# Mutating a nanobody against a Butyrivibrio inorganic pyrophosphatase

The surface this nanobody covers is built mostly of loops. In one area an arginine sits beside a phenylalanine, in another several acidic side chains accompany a tyrosine, and a helix contributes a further aromatic ring. The surface belongs to an inorganic pyrophosphatase from an unclassified Butyrivibrio, and the sequence may represent one domain of the protein.

Target sequence: MRKEHRDPDYSDIIGKLVNCKMDRPLGSTHPRFPQMVYPVNYGYVEGIFAGDGAEQDIYLLGINEPVEEYFGRVVAVYHRLNDNEDKWIVVPDGYEITEKEILDQISFQERFFEGELYM

Starting nanobody: QVQLAETGGGLVQPGGARTLSCAASESIIISYIMGWYRQAPGKPRELVAEIDVGGITAYGDSLKGRFTISRDNAANTVNLQMNNLAPEDTALYYCNAIKEGHYYDIRYWGQGTQVTVSS

Predicted structure:
């Protein structure tokens, strides 16, 4: 179901603990472009859907090994301006991470989009 | 809905060259994997080329070197340059746009443009 606008207020999301599944674990290759390797764990939140009905995408940071599933804390949201998608930033509970560290780690994919990080 | 329109097909001599172009109804090519597929009569549809948002390309077997996919985000088009064409390249060529999902991909297809290589 499509939404007519994006909600820039993420106060109900940031700080929550969520269960994440990685369909693109750290070190995996893109199925269509084998040269593209995921430098971080990438996946979605189980049971949560974005405003358009798609699975809520996440980056799992702070884990330096591939994982298939992880229960972690949302610390930020990357709001893409040009394709109506949000990407949640999830870390181990208690893990400290800066805006610069987040932006550096997601840039492999997000450098092609305009977006803003909310913490 | 995304609509894709292919142009550039037609009759071409063996050894000749041709550029196919795909125009999108929206500025989608900056956010989508774009591709070209082809189907000869009585044969399955096959991948010709795909290009991701960052310009990384993948080609069907044995097509690399003769065929080149490129994207022009300012013009909202994706092109397929075909060189050294042979009768075996005769097919209906389809433009394709892919929005990747975690469970399944969403694909949009054009109507196709016929390329016929005569003797």
């Amino acid at each position: 179901m499509r939404k007519e606008h994006r909600d820039p207020d993420y106060s109900d999301i940031i700080g929550k603990l969520v269960n994440c599944k990685m369909d693109r674990p750290l070190g995996s290759t893109h199925p269509r472009f084998p040269q593209m390797v995921y430098p971080v764990n990438y996946g979605y939140v189980e049971g949560i859907f974005a405003g358009d009905g798609a699975e809520q995408d996440i980056y799992l940071l702070g884990i330096n090994e591939p994982v298939e599933e992880y229960f972690g804390r949302v610390v930020a949201v990357y709001h893409r301006l040009n394709d109506n998608e949000d990407k949640w930033i999830v870390v181990p509970d208690g893990y400290e991470i800066t805006e610069k560290e987040i932006l550096d780690q997601i840039s492999f994919q997000e450098r092609f989009f305009e977006g803003e990080l909310y913490m | 809905q995304v609509q894709l329109a292919e142009t550039g097909g037609g009759l071409v001599q063996p050894g000749g060259a041709r550029t196919l172009s795909c125009a999108a109804s929206e500025s989608i090519i900056i956010s989508y994997i774009m591709g070209w597929y082809r189907q000869a009569p009585g044969k399955p549809r096959e991948l010709v080329a795909e290009i991701d948002v960052g310009g990384i390309t993948a080609y069907g077997d044995s097509l690399k070197g003769r065929f080149t996919i490129s994207r022009d985000n300012a013009a909202n088009t994706v092109n397929l340059q075909m060189n050294n064409l042979a009768p075996e390249d005769t097919a209906l060529y389809y433009c394709n746009a892919i929005k990747e999902g975690h469970y399944y991909d969403i694909r949009y297809w054009g109507q196709g443009t016929q390329v016929t290589v005569s003797s």

All structures and binding outcomes here are predictions from modeled interfaces, not measurements. Residues are numbered sequentially along each chain, without an antibody numbering scheme.

At the start, the binder's Ile33 in CDR1 and Glu50, Asp52, Ile56 and Ala58 in CDR2 gather around target Phe33, while binder Val53 rests against target Phe112. Target Arg32 forms salt bridges with binder Glu50, Glu100 and Asp105. In CDR3, His102 and Tyr103 reach the acidic area around target Tyr44.

Mutations always refer to the binder. Each mutant is built from, and compared with, the best design so far, called the parent.

## I56L

Replacing Ile56 in CDR2 with leucine is expected to enhance affinity. Isoleucine contacts only target Phe33, whereas leucine keeps that contact and extends to target Gln35 and Met36. The two side chains are the same size, but leucine branches farther from the backbone, which may suit this largely nonpolar patch better. Elsewhere, binder Tyr103 gains a hydrogen bond to target Glu55. This mutant becomes the parent.

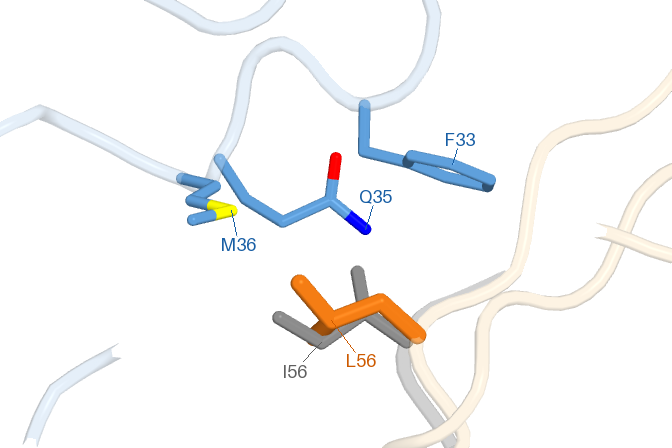
Close-up of I56L with target Phe33, Gln35 and Met36, showing the old side chain in gray, the new one in orange and the target's residues in blue. Dashes in these pictures mark polar contacts in a single prediction; the text goes by what most predictions agree on, which may be fewer bonds.

## D105I

With isoleucine in place of Asp105 in CDR3, the predicted effect is strongly negative. The aspartate forms a salt bridge with target Arg32, which a hydrocarbon side chain cannot do. The mutant cannot be placed reliably on the target, so its contacts are unknown, but the missing charge is a plausible cause. Asp105 stays.

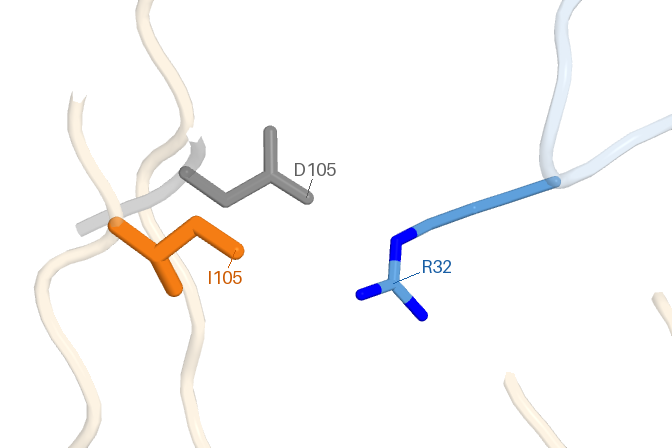
Close-up of D105I with target Arg32.

## D105Q

Glutamine at the same position underperforms the parent in silico. The salt bridge gives way to a glancing contact with target Arg32. Although binder Glu50 now lies against that arginine, binder Ile98 loses touch with it, and binder Glu100 loses its hydrogen bond to target His30. A polar but neutral amide does less harm than isoleucine, yet apparently cannot stand in for a carboxylate. The mutation is dropped.

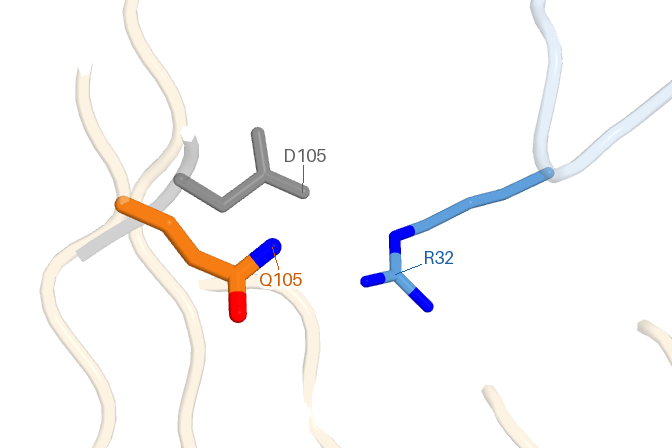
Close-up of D105Q with target Arg32.

## G54A

Changing Gly54 in CDR2 to alanine is expected to reduce affinity. Glycine only grazes target Phe112, and the added methyl group makes fuller contact. However, binder Val53 loses its own contact with that ring, and hydrogen bonds disappear between the binder's Thr57 backbone and target Gln35, and between binder Tyr103 and target Glu55. In this parent, the local gain seems to be outweighed by losses elsewhere. Gly54 is kept.

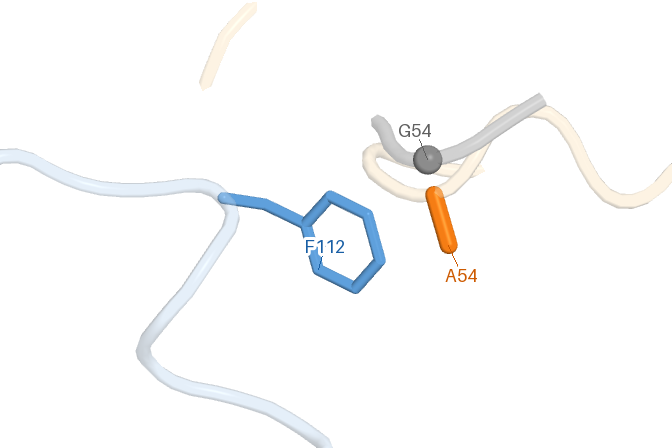
Close-up of G54A with target Phe112.

## E100K

Swapping Glu100 in CDR3 for lysine has a large negative predicted effect. The glutamate both hydrogen-bonds to target His30 and pairs with target Arg32. No dependable binding pose emerges for the mutant. Lysine removes the arginine's acidic partner and would bring a like charge near it, and either change could be responsible. The parent stands.

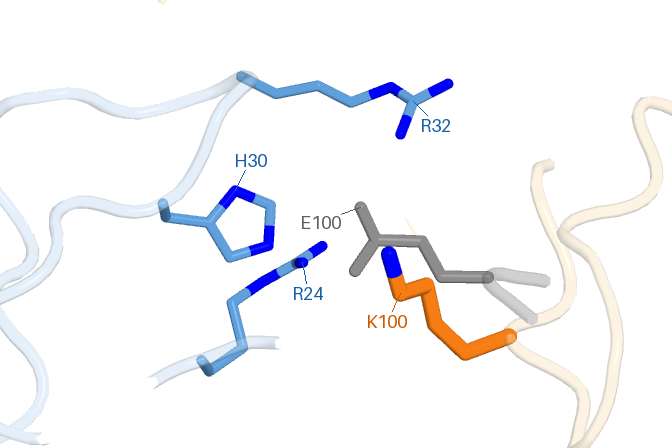
Close-up of E100K, laid onto the parent's pose, with target Arg24, His30 and Arg32.

## I98Y

Tyrosine in place of Ile98 in CDR3 underperforms by a wide margin in silico. Isoleucine lies against target Arg32, while the mutant's position on the target is too uncertain to read contacts from. Aromatic rings often stack well with arginine, but this one may be too bulky for a site already shared with the binder's acidic side chains. Ile98 is retained.

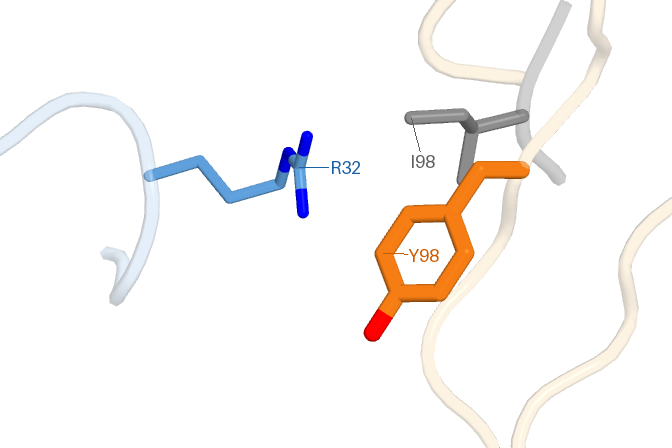
Close-up of I98Y with target Arg32.

## S31G+Y103H

Together, S31G in CDR1 and Y103H in CDR3 are expected to enhance affinity greatly. Binder Ser31 touches and hydrogen-bonds to target Asp83, whereas glycine only brushes Asp83 and target Phe113. Its neighbor, binder Ile30, gains contact with Phe113. At position 103, histidine keeps the hydrogen bond to target Glu55 and rests against target Tyr44, where the parent's tyrosine rests against Glu55.

Glycine may let CDR1 settle toward the aromatic ring, and a compact histidine may suit the acidic area. Neither mutation is tested alone, so the credit cannot be divided. Both pass into the new parent.

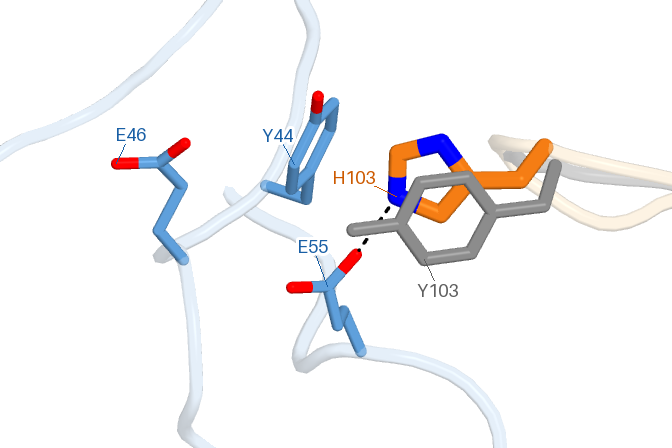
Close-up of Y103H with target Tyr44, Glu46 and Glu55.

## I29K

For lysine in place of Ile29 in CDR1, the predicted effect is positive. Isoleucine has no lasting contact with the target, and lysine only skims target Asp83. Binder Lys99 meanwhile loses its salt bridge to target Glu85. These contacts do not explain the gain, though a positive charge near an acidic loop may help at a distance. Lys29 is carried forward.

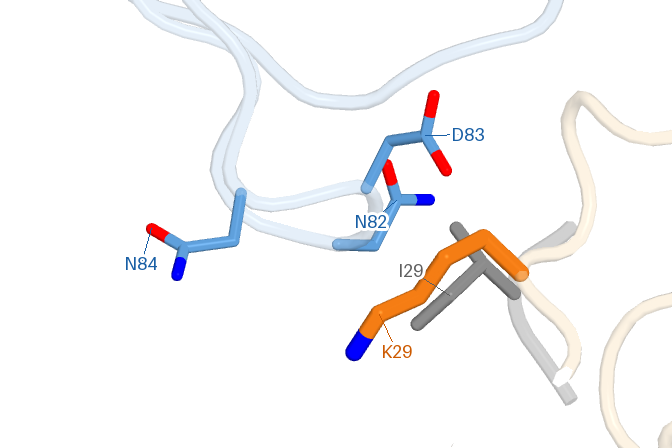
Close-up of I29K with target Asn82, Asp83 and Asn84.

## G101R

Putting arginine at Gly101 in CDR3 leaves predicted affinity about the same. Glycine makes no consistent contact. Arginine forms salt bridges with the target's Asp52, Asp57 and Glu85, touches its Ala54 and hydrogen-bonds to the backbone of its Glu55. Binder Lys99 regains the bridge to Glu85 but no longer lies against target Asp52.

The arginine also comes close to target Lys87. That repulsion, along with the cost of stripping water from charged groups, may cancel the new attractions. The parent keeps Gly101.

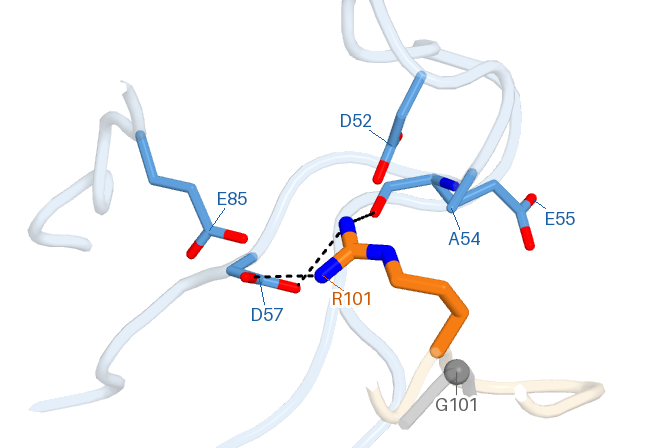
Close-up of G101R with target Asp52, Ala54, Glu55, Asp57 and Glu85.

## D52N

Converting the binder's Asp52 in CDR2 to asparagine is neutral in silico. Both side chains sit against target Phe33. They have nearly the same shape, so the result suggests that this contact does not need a negative charge. The mutation is not adopted.

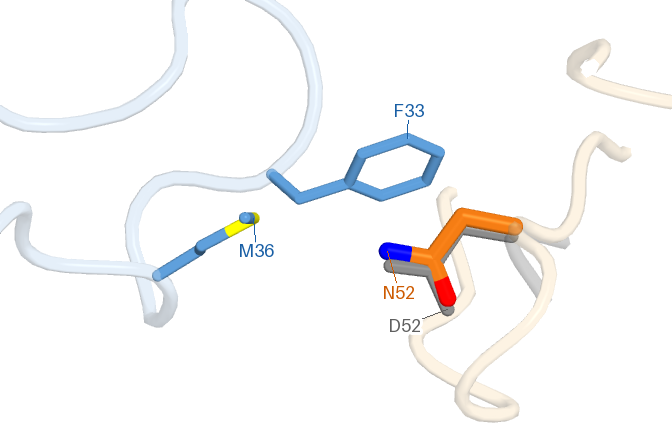
Close-up of D52N with target Phe33 and Met36.

## D52N+G54A

Combining D52N and G54A in CDR2 produces no clear predicted change. Asparagine maintains the contact with target Phe33, and alanine again meets target Phe112 more fully than glycine does. The losses seen with G54A alone do not recur. Since both the parent and position 52 now differ, it is unclear why alanine is tolerated here. Neither mutation is kept.

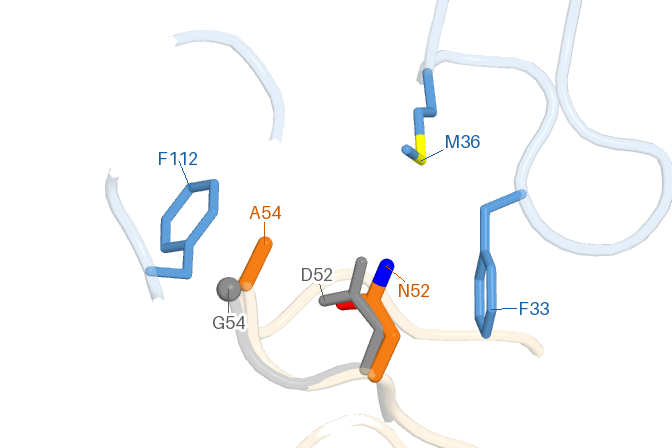
Close-up of D52N+G54A with target Phe33, Met36 and Phe112.

## D52S

Serine at binder position 52 performs on a par with the parent in silico. Though shorter than aspartate, it still reaches target Phe33. Aspartate, asparagine and serine therefore seem interchangeable here, as if any small polar group can border the ring. The parent is unchanged.

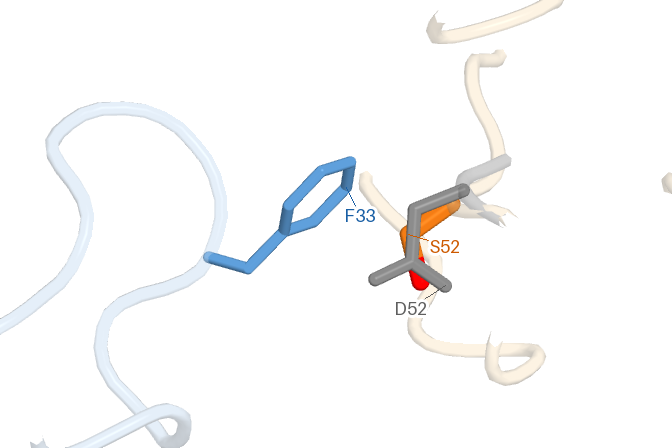
Close-up of D52S with target Phe33.

## I33V

Shortening the binder's Ile33 in CDR1 to valine is expected to make little difference to affinity. Isoleucine contacts target Phe33, and valine contacts both Phe33 and target Arg32. A branched nonpolar side chain of either size appears sufficient, and the added contact brings no evident benefit. Ile33 remains.

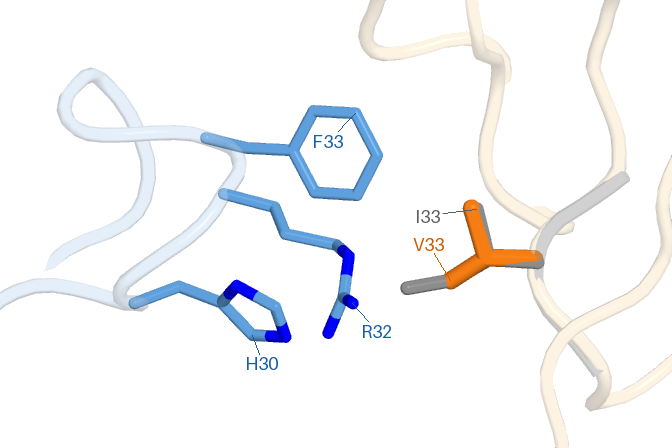
Close-up of I33V with target His30, Arg32 and Phe33.

## V53Y

The predicted effect of replacing Val53 in CDR2 with tyrosine is negative. Valine already lies against target Phe112 and Phe113, and the larger ring finds no new partner. In CDR3, binder His102 trades contact with target Gly43 for contact with target Glu55. The extra bulk may shift the nanobody's seating, although the contacts give no firm explanation. Valine is kept.

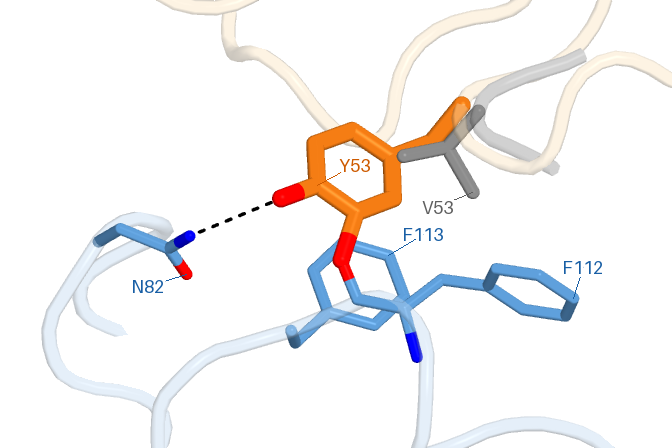
Close-up of V53Y with target Asn82, Phe112 and Phe113.

## I30P

With proline replacing Ile30 in CDR1, the mutant roughly matches the parent in silico. Proline preserves isoleucine's contact with target Phe113 and adds one with target Asn82. Its ring presumably supplies a comparable nonpolar surface, and the loop seems to accept the stiffer backbone. With no gain, Ile30 stays.

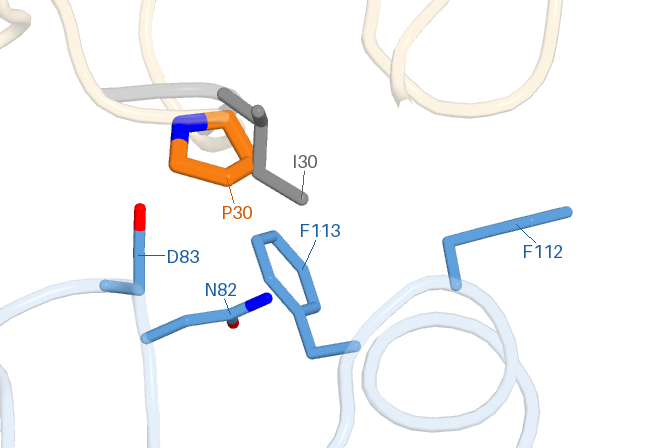
Close-up of I30P with target Asn82, Asp83, Phe112 and Phe113.

## G54Y+T57L

The CDR2 pair G54Y+T57L is expected to reduce affinity sharply. Where glycine grazes target Phe112, tyrosine contacts the target's Met36, Gln109 and Phe112 and hydrogen-bonds to the Gln109 backbone. Leucine, like the threonine it replaces, has only marginal contact with target Phe33.

Established contacts are lost, however: binder Glu50 with Phe33, binder Val53 with Phe112, and binder Ile98 with target Arg32. The added bulk may lever the binder out of position, but the blame cannot be assigned to either mutation alone. Both are discarded.

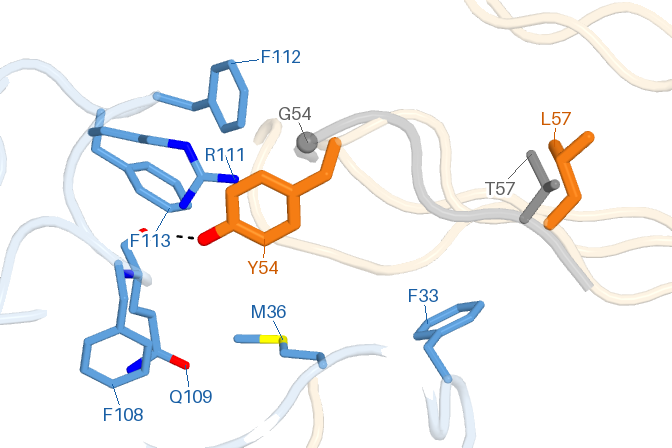
Close-up of G54Y+T57L with target Phe33, Met36, Phe108, Gln109, Arg111, Phe112 and Phe113.

## E100L

Leucine in place of Glu100 in CDR3 heavily underperforms the parent in silico. It can supply neither the hydrogen bond to target His30 nor the salt bridge to target Arg32, and no trustworthy pose is found. Since uncharged leucine fares badly just as lysine does, losing the carboxylate seems damaging enough without any added repulsion. Glu100 is retained.

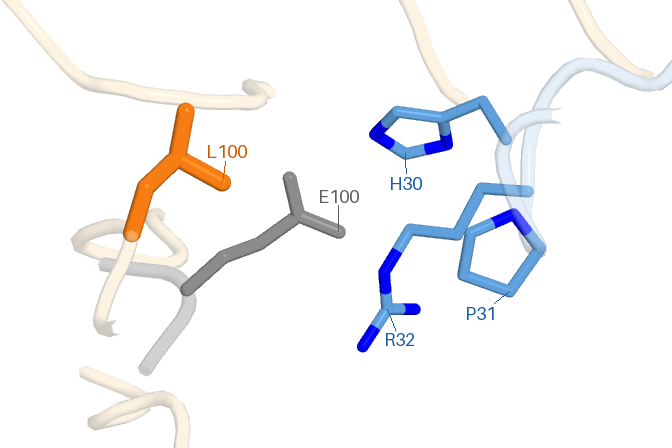
Close-up of E100L, laid onto the parent's pose, with target His30, Pro31 and Arg32.

## The resulting design

The best design overall is I29K+S31G+I56L+Y103H. It far outperforms the starting nanobody in silico, and its interface is predicted with confidence.

Final sequence: QVQLAETGGGLVQPGGARTLSCAASESIKIGYIMGWYRQAPGKPRELVAEIDVGGLTAYGDSLKGRFTISRDNAANTVNLQMNNLAPEDTALYYCNAIKEGHHYDIRYWGQGTQVTVSS

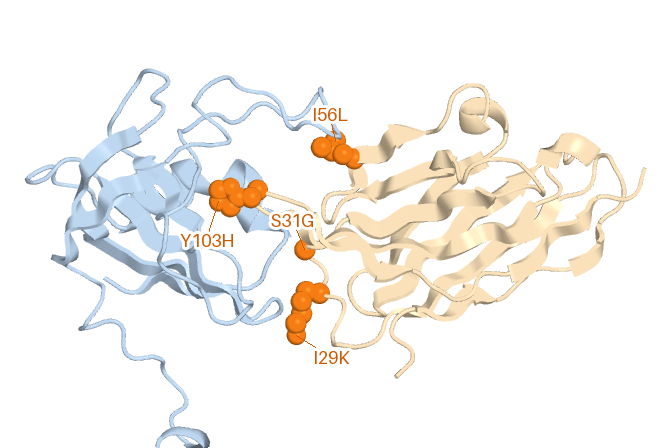
The whole final complex, with the target in pale blue, the binder in pale orange and the side chains that differ from the start as orange spheres.

## What this target wants from a binder

The predictions favor acidic partners for target Arg32. Binder Glu100 and Asp105 suffer from every replacement tried, and Glu50 supplies another salt bridge, though it is never mutated. Beside them, the compact Ile98 is preferred to tyrosine.

Around the target's phenylalanines, the predictions favor nonpolar side chains of modest size. Phe33 is served by leucine at binder position 56 and isoleucine or valine at 33, with a small polar residue tolerated at 52. Valine at binder position 53 covers Phe112 and Phe113, and isoleucine or proline at 30 meets Phe113. Glycine is the safest choice at 54.

In the acidic area, binder His102, also never mutated, hydrogen-bonds to target Asp23 and Asp57, while binder His103 engages target Tyr44 and Glu55. His103 is favored as a pair with binder Gly31, and lysine is favored at binder position 29, near target Asp83.

The changes to avoid, by these predictions, are removing the carboxylates at binder positions 100 and 105, placing tyrosine at 53 or 98, and enlarging 54 and 57 together. Extra contacts alone are a poor guide: even the salt bridges of arginine at 101 bring no predicted gain, and new contacts can come at the expense of those already in place.